Scientist: The target is a lysozyme inhibitor LprI family protein from Bacillus.

Target sequence: MSSLEKQEKHSENTVTTVDIRAEINNNYQLWDNKLNEIYRVLKNNMPANAFETLKSKQIAWIKAKESRVQAIINDPNNGTMALIEADEASYTMTKERCYELVNSYMN

Starting nanobody, numbered sequentially rather than by an antibody scheme: EVQLQASGGGFVQPGGSLRLSCAASGATLRNSTMGWFRQAPGKEREFVSAIIDGQGIYHYYADSVKGRFTISRDNSKNTVYLQMNSLRAEDTATYYCAWRSLDPSSPVEIYWGQGTQVTVSS

Backbone model:
């Protein structure tokens, strides 16, 4: 986890919409890839009944993330700002989910 | 309860400058978006500028104000500022500050201040 945080980029001079969204999306992909790795490890190493509980929780978590992203996008404010906020929400939720799964199942 | 108090509006000549302030209570500036919208009479409310403080911090501007307006903040005062330079008649509007939590466990609801009037006229 800490090595992945070192790979994150947080530029002080990012000012355009395109550059802001690209930076957020790059960081999101690091954590989405990690989340998929964590999930695969858990699937391969948990008892089948415990994994079915985790699978249900992960499906619910995905739906919650998608619902929050959609609620942000449906904001009547400037669509460009809402898109940045939605990208940030996806990034933040995915990073936090990685830590939640590791803390709950890999310690 | 989130409350936002905007101030600093006034009358100014074209080319002049004003600095708006928005103090927040019941909310923090970390893990949030805070910024400014404006509404002229008979027009829809439009985005002006915001600071997005998530995993990184971004300063974002509408195209109509880029290079003229600068958003900044002071976290110790829970306050966001809008420095408005090179003001034009079309900047005349009521300016509203807005706040929204980026915390995944918080509502996505936007909280609005009462607004402060900016009038640019010769």
């Amino acid at each position: 986890m800490s090595s992945l945080e070192k790979q994150e980029k947080h530029s002080e001079n990012t000012v355009t919409t395109v550059d802001i969204r690209a930076e957020i999306n790059n960081n999101y992909q690091l954590w989405d890839n990690k989340l998929n790795e964590i999930y695969r490890v858990l699937k391969n190493n948990m008892p089948a009944n415990a994994f079915e509980t985790l699978k249900s929780k992960q499906i619910a978590w995905i739906k919650a993330k998608e619902s929050r992203v959609q609620a942000i996008i449906n904001d009547p404010n400037n669509g460009t700002m809402a898109l940045i906020e939605a990208d940030e929400a996806s990034y933040t939720m995915t990073k936090e989910r990685c830590y939640e799964l590791v803390n709950s199942y890999m310690n | 309860e989130v409350q936002l108090q905007a101030s600093g509006g006034g009358f100014v000549q074209p080319g002049g400058s004003l600095r708006l302030s928005c103090a927040a209570s019941g909310a923090t500036l970390r893990n949030s978006t805070m910024g400014w919208f404006r509404q002229a009479p008979g027009k829809e409310r439009e985005f002006v500028s915001a600071i997005i403080d998530g995993q990184g911090i971004y300063h974002y501007y509408a195209d109509s104000v880029k290079g003229r307006f600068t958003i900044s903040r002071d976290n110790s005062k829970n306050t966001v500022y809008l420095q408005m330079n090179s003001l034009r008649a079309e900047d005349t509007a009521t300016y509203y500050c807005a706040w929204r939590s980026l915390d995944p466990s918080s509502p996505v609801e936007i909280y609005w201040g009462q607004g402060t009037q900016v009038t640019v006229s010769s």

Colleague: Every structure and binding outcome here is a prediction from a modelled interface, not a measurement.

Scientist: Is changing the binder by G54D and R100K harmful or helpful?

Colleague: Very harmful, the prediction says, so both are dropped. The binder's R100 forms salt bridges with target D75 and E85, while G54 only grazes target E88. The mutant has no reliable pose, so I can only infer that lysine bridges less well, or that aspartate repels E88.

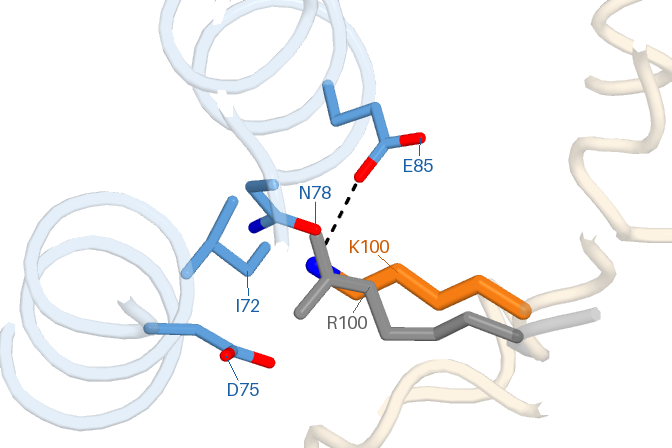
R100K with target D75 and E85, showing the old side chain in gray, the new in orange and target residues in blue. These views use one predicted model apiece and draw its polar contacts as dashes; the description keeps to bonds found in a majority of the models.

Scientist: Is G54N with S101E an improvement over the starting design?

Colleague: No, it's predicted to be a long step backward. Originally, binder G54 and S101 just brush target E88 and R68, respectively. Larger side chains may not fit, but the mutant cannot be placed confidently enough to tell.

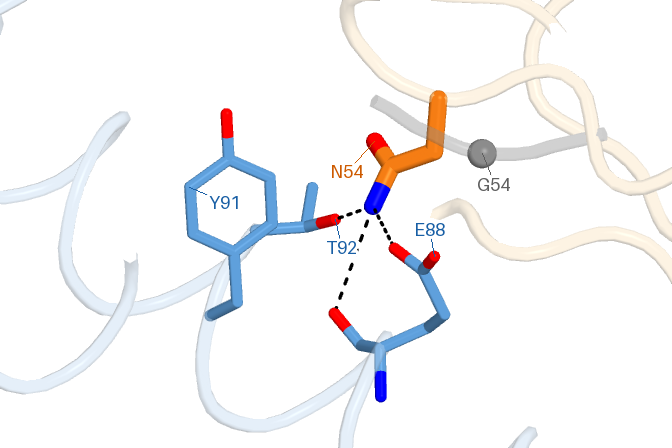
G54N with target E88, Y91 and T92.

Scientist: Do N31R and G56R tend to improve or spoil binding?

Colleague: They improve predicted binding, and both carry forward. Binder position 31, previously without a steady contact, gains a salt bridge to target E96. Where glycine hardly reached the target, R56 packs against its H10, hydrogen-bonds to its S11 backbone and pairs with its E23. Both arginines find acidic partners, so either could be responsible.

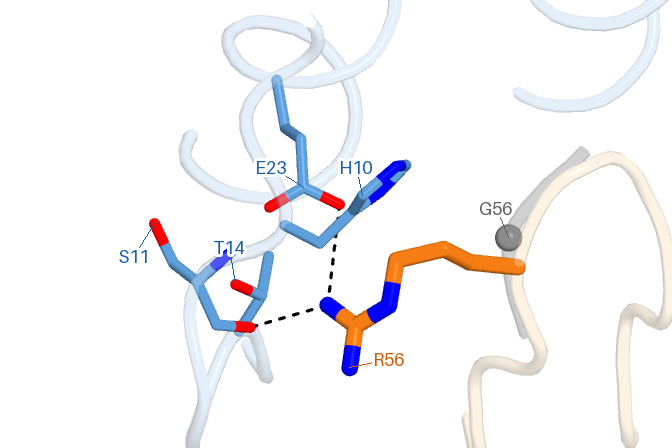
G56R with target H10, S11 and E23.

Scientist: Assume I52L and R56F are introduced next. Is binding predicted to drop?

Colleague: No, it's predicted to rise, making this the best design so far. Binder position 52 shifts from target M81 and I84 to I84, E85 and E88. F56 gives up arginine's polar bonds and rests against target E8 and H10. Better shape matching may outweigh those losses, though the two contributions cannot be separated.

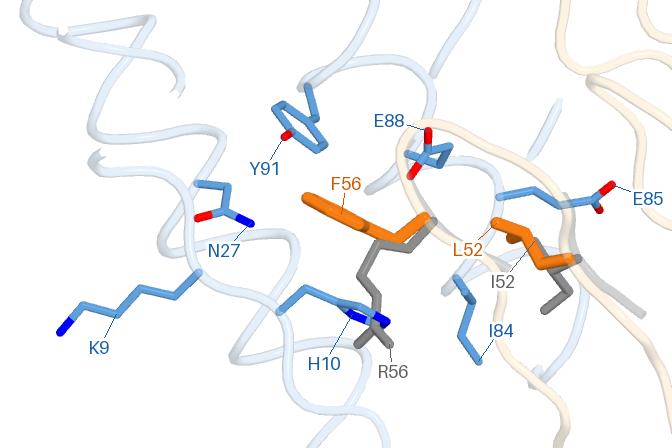
R56F and I52L with target H10, I84, E85 and E88.

Scientist: What's the likely effect of adding Y58T and L102Y?

Colleague: Likely a large loss in binding. Binder Y58 lies across target H10, I20, E23 and I24 and hydrogen-bonds to E23, whereas threonine scarcely reaches I20. Y102 keeps leucine's contacts with target E85 and E88 and adds A89, so the missing ring at 58 is the more obvious suspect.

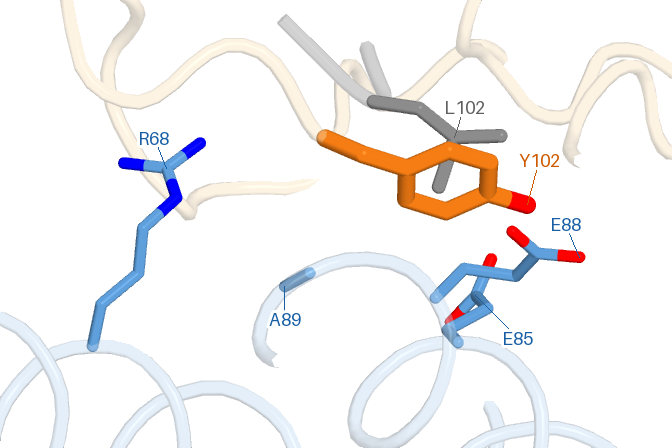
L102Y with target E85, E88 and A89.

Scientist: Is S106G with I110L harmful or helpful?

Colleague: Neither, by the prediction, so they aren't kept. Binder position 106 bonds to target R68 through its backbone, which glycine can do too. Position 110 stays marginal, skimming target D75 before the change and also N77, N78 and M81 after it.

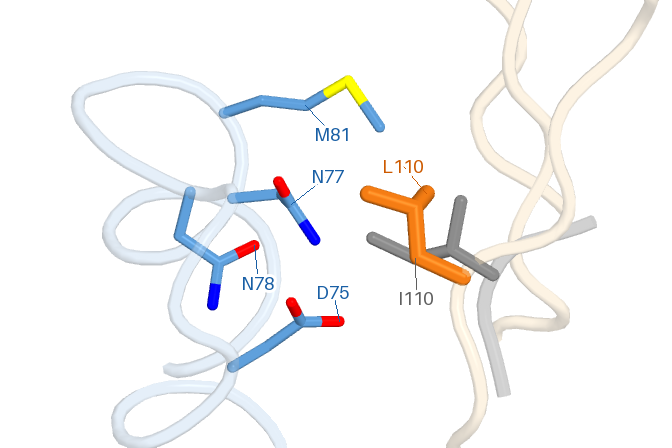
I110L with target D75, N77, N78 and M81.

Scientist: Does the Y58E and L102V mutant improve on the best design so far?

Colleague: No, it's a major predicted setback, and no dependable pose emerges. Glutamate would replace the binder's ring with a negative charge near target E23, while valine may fall short of leucine's contacts with target E85 and E88.

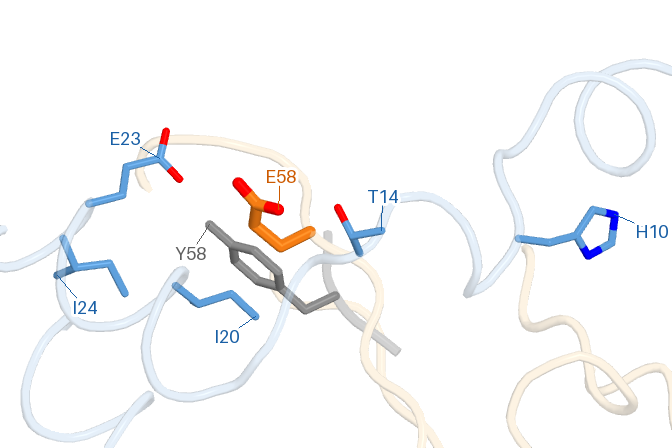
Y58E with target H10, I20, E23 and I24.

Scientist: Would T33P with S101D tend to improve or spoil binding?

Colleague: It's expected to spoil it badly. Binder T33 touches target M81 and hydrogen-bonds to E85, and S101 sits at the edge of target R68. The mutant's placement is uncertain, but proline removes the bonding hydroxyl and might distort the backbone.

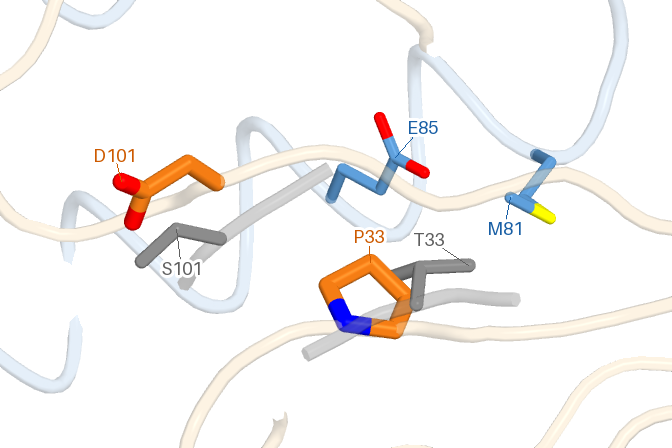
T33P and S101D with target M81 and E85.

Scientist: Suppose we make Y58K and P107Y. Is binding predicted to drop?

Colleague: Yes, it's predicted to drop. Binder K58 makes a salt bridge with target E23 and bonds to the S11 backbone, but loses tyrosine's packing against E23 and I24. Position 107 hardly meets target R68 either way. A matching charge seems not to make up for the ring.

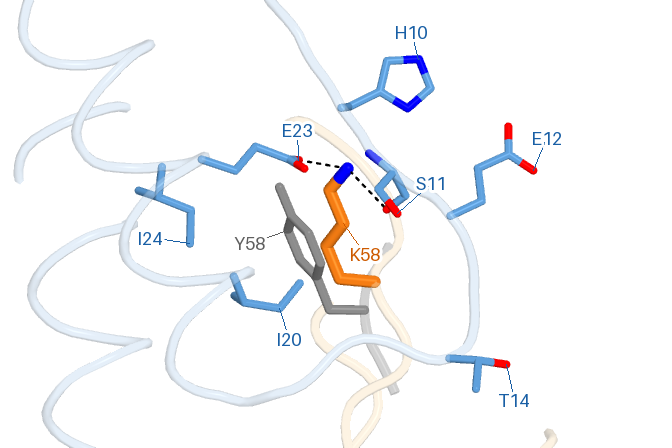
Y58K with target H10, S11, I20 and E23.

Scientist: What's the likely effect of L52S with R100A?

Colleague: Likely a severe loss in binding. Serine lacks the hydrocarbon that binder L52 lays against target I84, E85 and E88, and alanine cannot form R100's salt bridges. With no trustworthy pose for the mutant, either could be the cause.

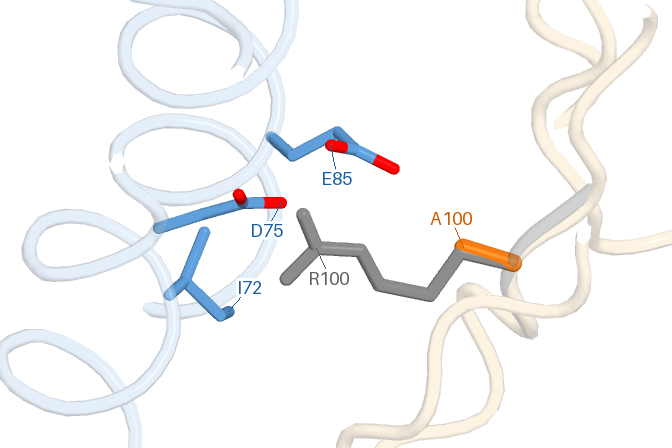
R100A laid onto the earlier design's pose, with target I72, D75 and E85.

Scientist: Are I57L and Y58F harmful or helpful?

Colleague: Harmful, according to the model. Binder position 57 only brushes target H10, before and after. F58 keeps all of tyrosine's packing partners but loses the hydrogen bond to target E23, suggesting that the hydroxyl matters. Binder Q55 also loses its bond to target T92.

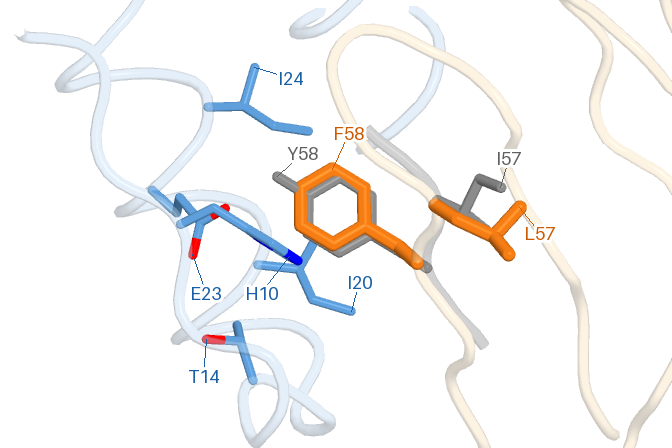
Y58F and I57L with target H10, I20, E23 and I24.

Scientist: Is G54H with R100I an improvement over the best design so far?

Colleague: No, it's computed to be far worse, with no convincing pose. Isoleucine cannot pair with target D75 and E85 as binder R100 does, and histidine adds bulk where glycine only just meets target E88. Either might unsettle the interface.

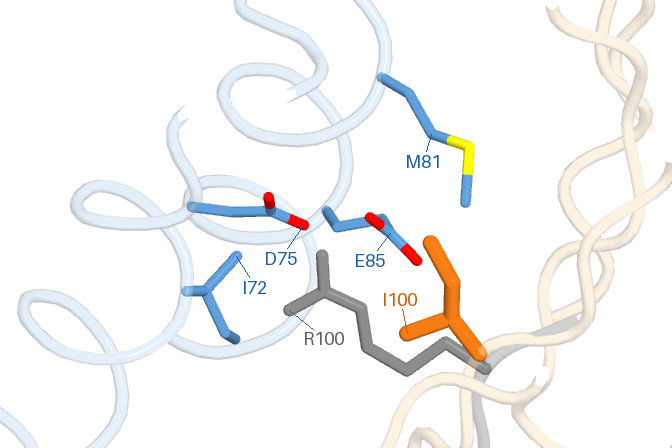
R100I laid onto the earlier design's pose, with target D75, M81 and E85.

Scientist: Tell me whether T33Y with G54L tends to improve or spoil binding.

Colleague: It spoils predicted binding severely. Two small binder residues become bulky, T33 against target M81 and E85, and G54 beside target E88. Crowding is plausible, though there is no reliable pose to confirm it.

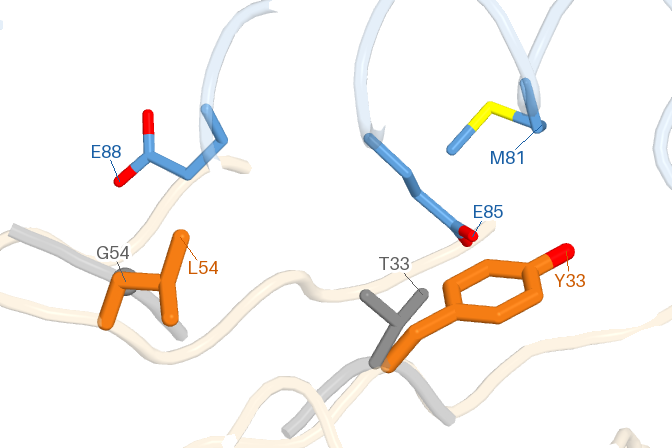
T33Y and G54L with target M81, E85 and E88.

Scientist: Assume T33K and L102Y go in. Is binding expected to fall?

Colleague: Yes, it's expected to fall steeply. Binder K33 trades threonine's hydrogen bond to target E85 for a salt bridge, and Y102 retains leucine's partners, so these contacts don't explain the result. Elsewhere, binder F37 loses target N78 and M81, and L52 loses target E88, perhaps because the larger residues shift the fit.

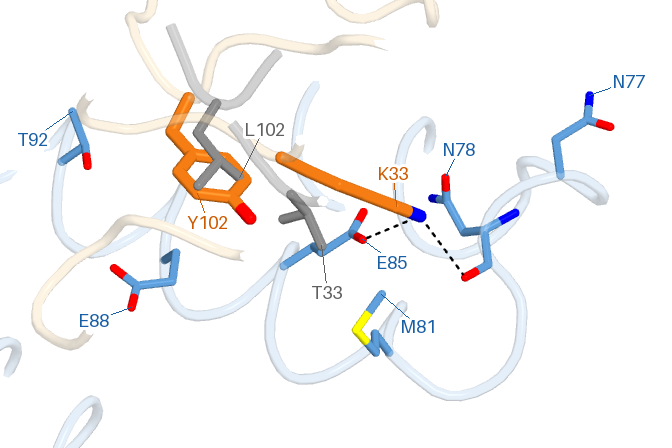
T33K and L102Y with target M81, E85 and E88.

Scientist: What are Y58V and L102I likely to do?

Colleague: They likely weaken binding greatly. Of tyrosine's target partners, V58 keeps only I20, while I102 holds target E88 but loses E85. Both replacements are hydrophobic, so reach and shape appear to matter as well.

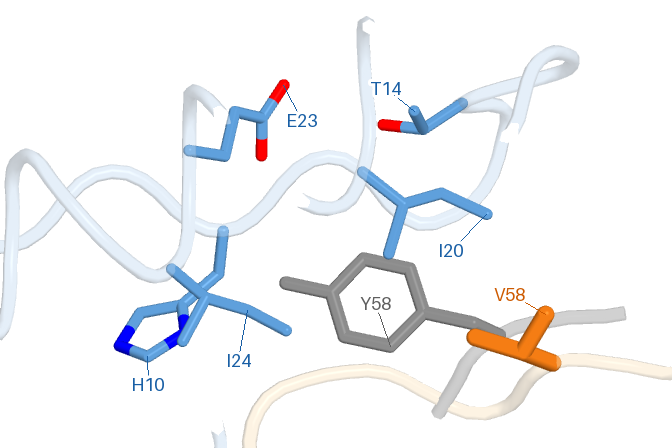
Y58V with target H10, I20, E23 and I24.

Scientist: Is L52I with G54N harmful or helpful?

Colleague: Harmful, as modelled. Returning binder position 52 to isoleucine keeps target I84 but gives up E85 and E88. N54 gains hydrogen bonds to target E88 and T92, yet its neighbour Q55 loses bonds to those same residues. The new bonds may merely displace existing ones.

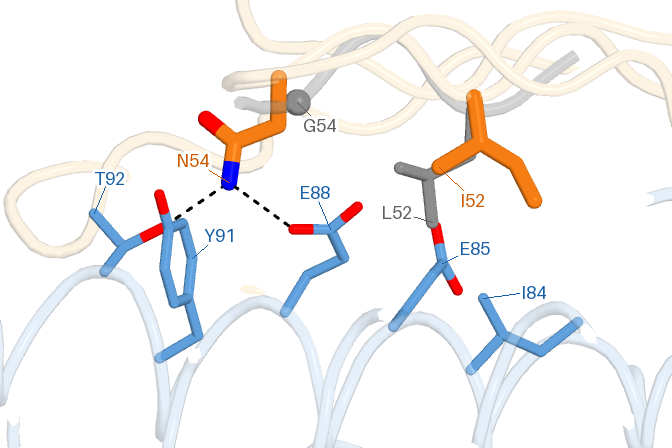
L52I and G54N with target I84, E85, E88 and T92.

Scientist: Is the L52F and D103W mutant better than the best design so far?

Colleague: No, it's a large predicted step backward. Binder F52 adds target I24 to leucine's contacts, and W103 preserves the backbone bond to target R68. However, binder R31 loses its salt bridge to target E96, and Q55 its bond to target T92, so the extra bulk may disturb the wider fit.

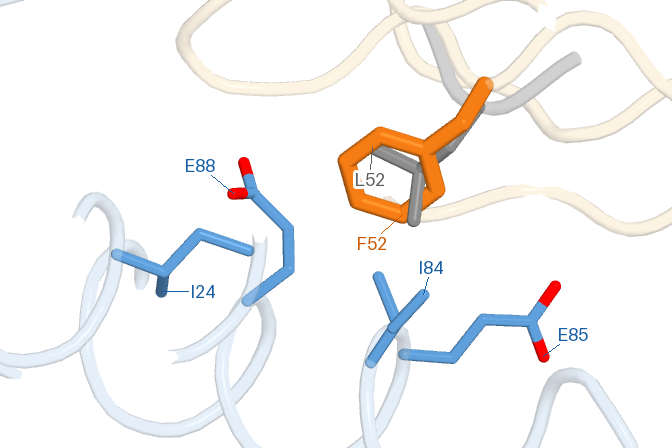
L52F with target I24, I84, E85 and E88.

Scientist: Does L52F paired with D103V tend to improve or spoil binding?

Colleague: It's predicted to spoil it heavily too. F52 again reaches target I24 and V103 keeps the backbone bond, while binder F37, F47 and Q55 lose contacts with target N78, T80 and T92, respectively. Phenylalanine may be too large, but both mutants also remove the binder's D103, so the cause stays open.

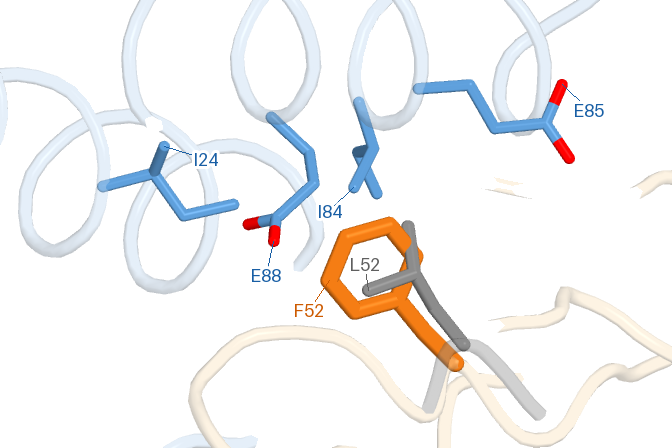
L52F beside target I24, I84, E85 and E88.

Scientist: With F56E and S106A, is binding predicted to drop?

Colleague: Yes, a drop is predicted. Binder E56 still touches target H10 and adds a hydrogen bond to it, but loses target E8, and binder Y58 slips off H10. A106 keeps its backbone bond to target R68. That points to position 56, where a negative charge may sit poorly near target E8 and E23.

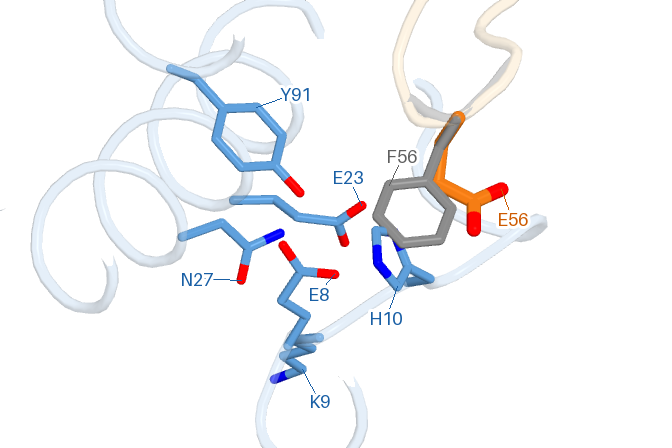
F56E with target E8, H10 and E23.

Scientist: Which design is best overall?

Colleague: The one carrying N31R, I52L and G56F, the last reached by way of arginine. It is predicted to bind far better than the start, with a confidently modelled interface.

Its sequence: EVQLQASGGGFVQPGGSLRLSCAASGATLRRSTMGWFRQAPGKEREFVSAILDGQFIYHYYADSVKGRFTISRDNSKNTVYLQMNSLRAEDTATYYCAWRSLDPSSPVEIYWGQGTQVTVSS

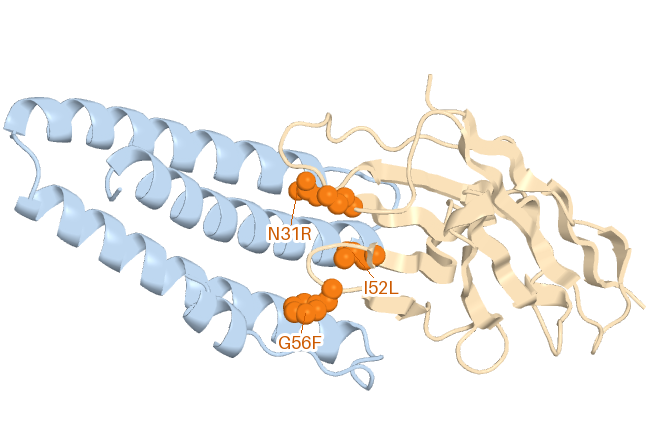
The whole final complex, with the target pale blue, the binder pale orange and the side chains that differ from the start as orange spheres.

Scientist: What does this target want from a binder?

Colleague: The predictions favor well-placed arginines against its acidic residues: binder R100 at target D75 and E85, and R31 at target E96. They favor tyrosine at binder position 58, offering both a broad ring and a hydroxyl for target E23, along with leucine at 52 against target I84, E85 and E88, and phenylalanine at 56 against target E8 and H10.

Around these, binder T33 and L102 meet target E85, and Q55 bonds to target E88, T92 and K95. The framework aromatics F37, F47, Y60 and W112 cover target residues between N77 and I84. The binder's backbone at 103, 104 and 106 holds target R68, so loop shape probably matters there.

The predictions argue against replacing the binder's R100, Y58 or T33, enlarging G54, or putting phenylalanine at 52 or an acid at 56. Because the changes come in pairs, these preferences for single positions are inferences. Overall, they favor preserving the surrounding fit, since mutants that gain a salt bridge or hydrogen bond often still fare worse.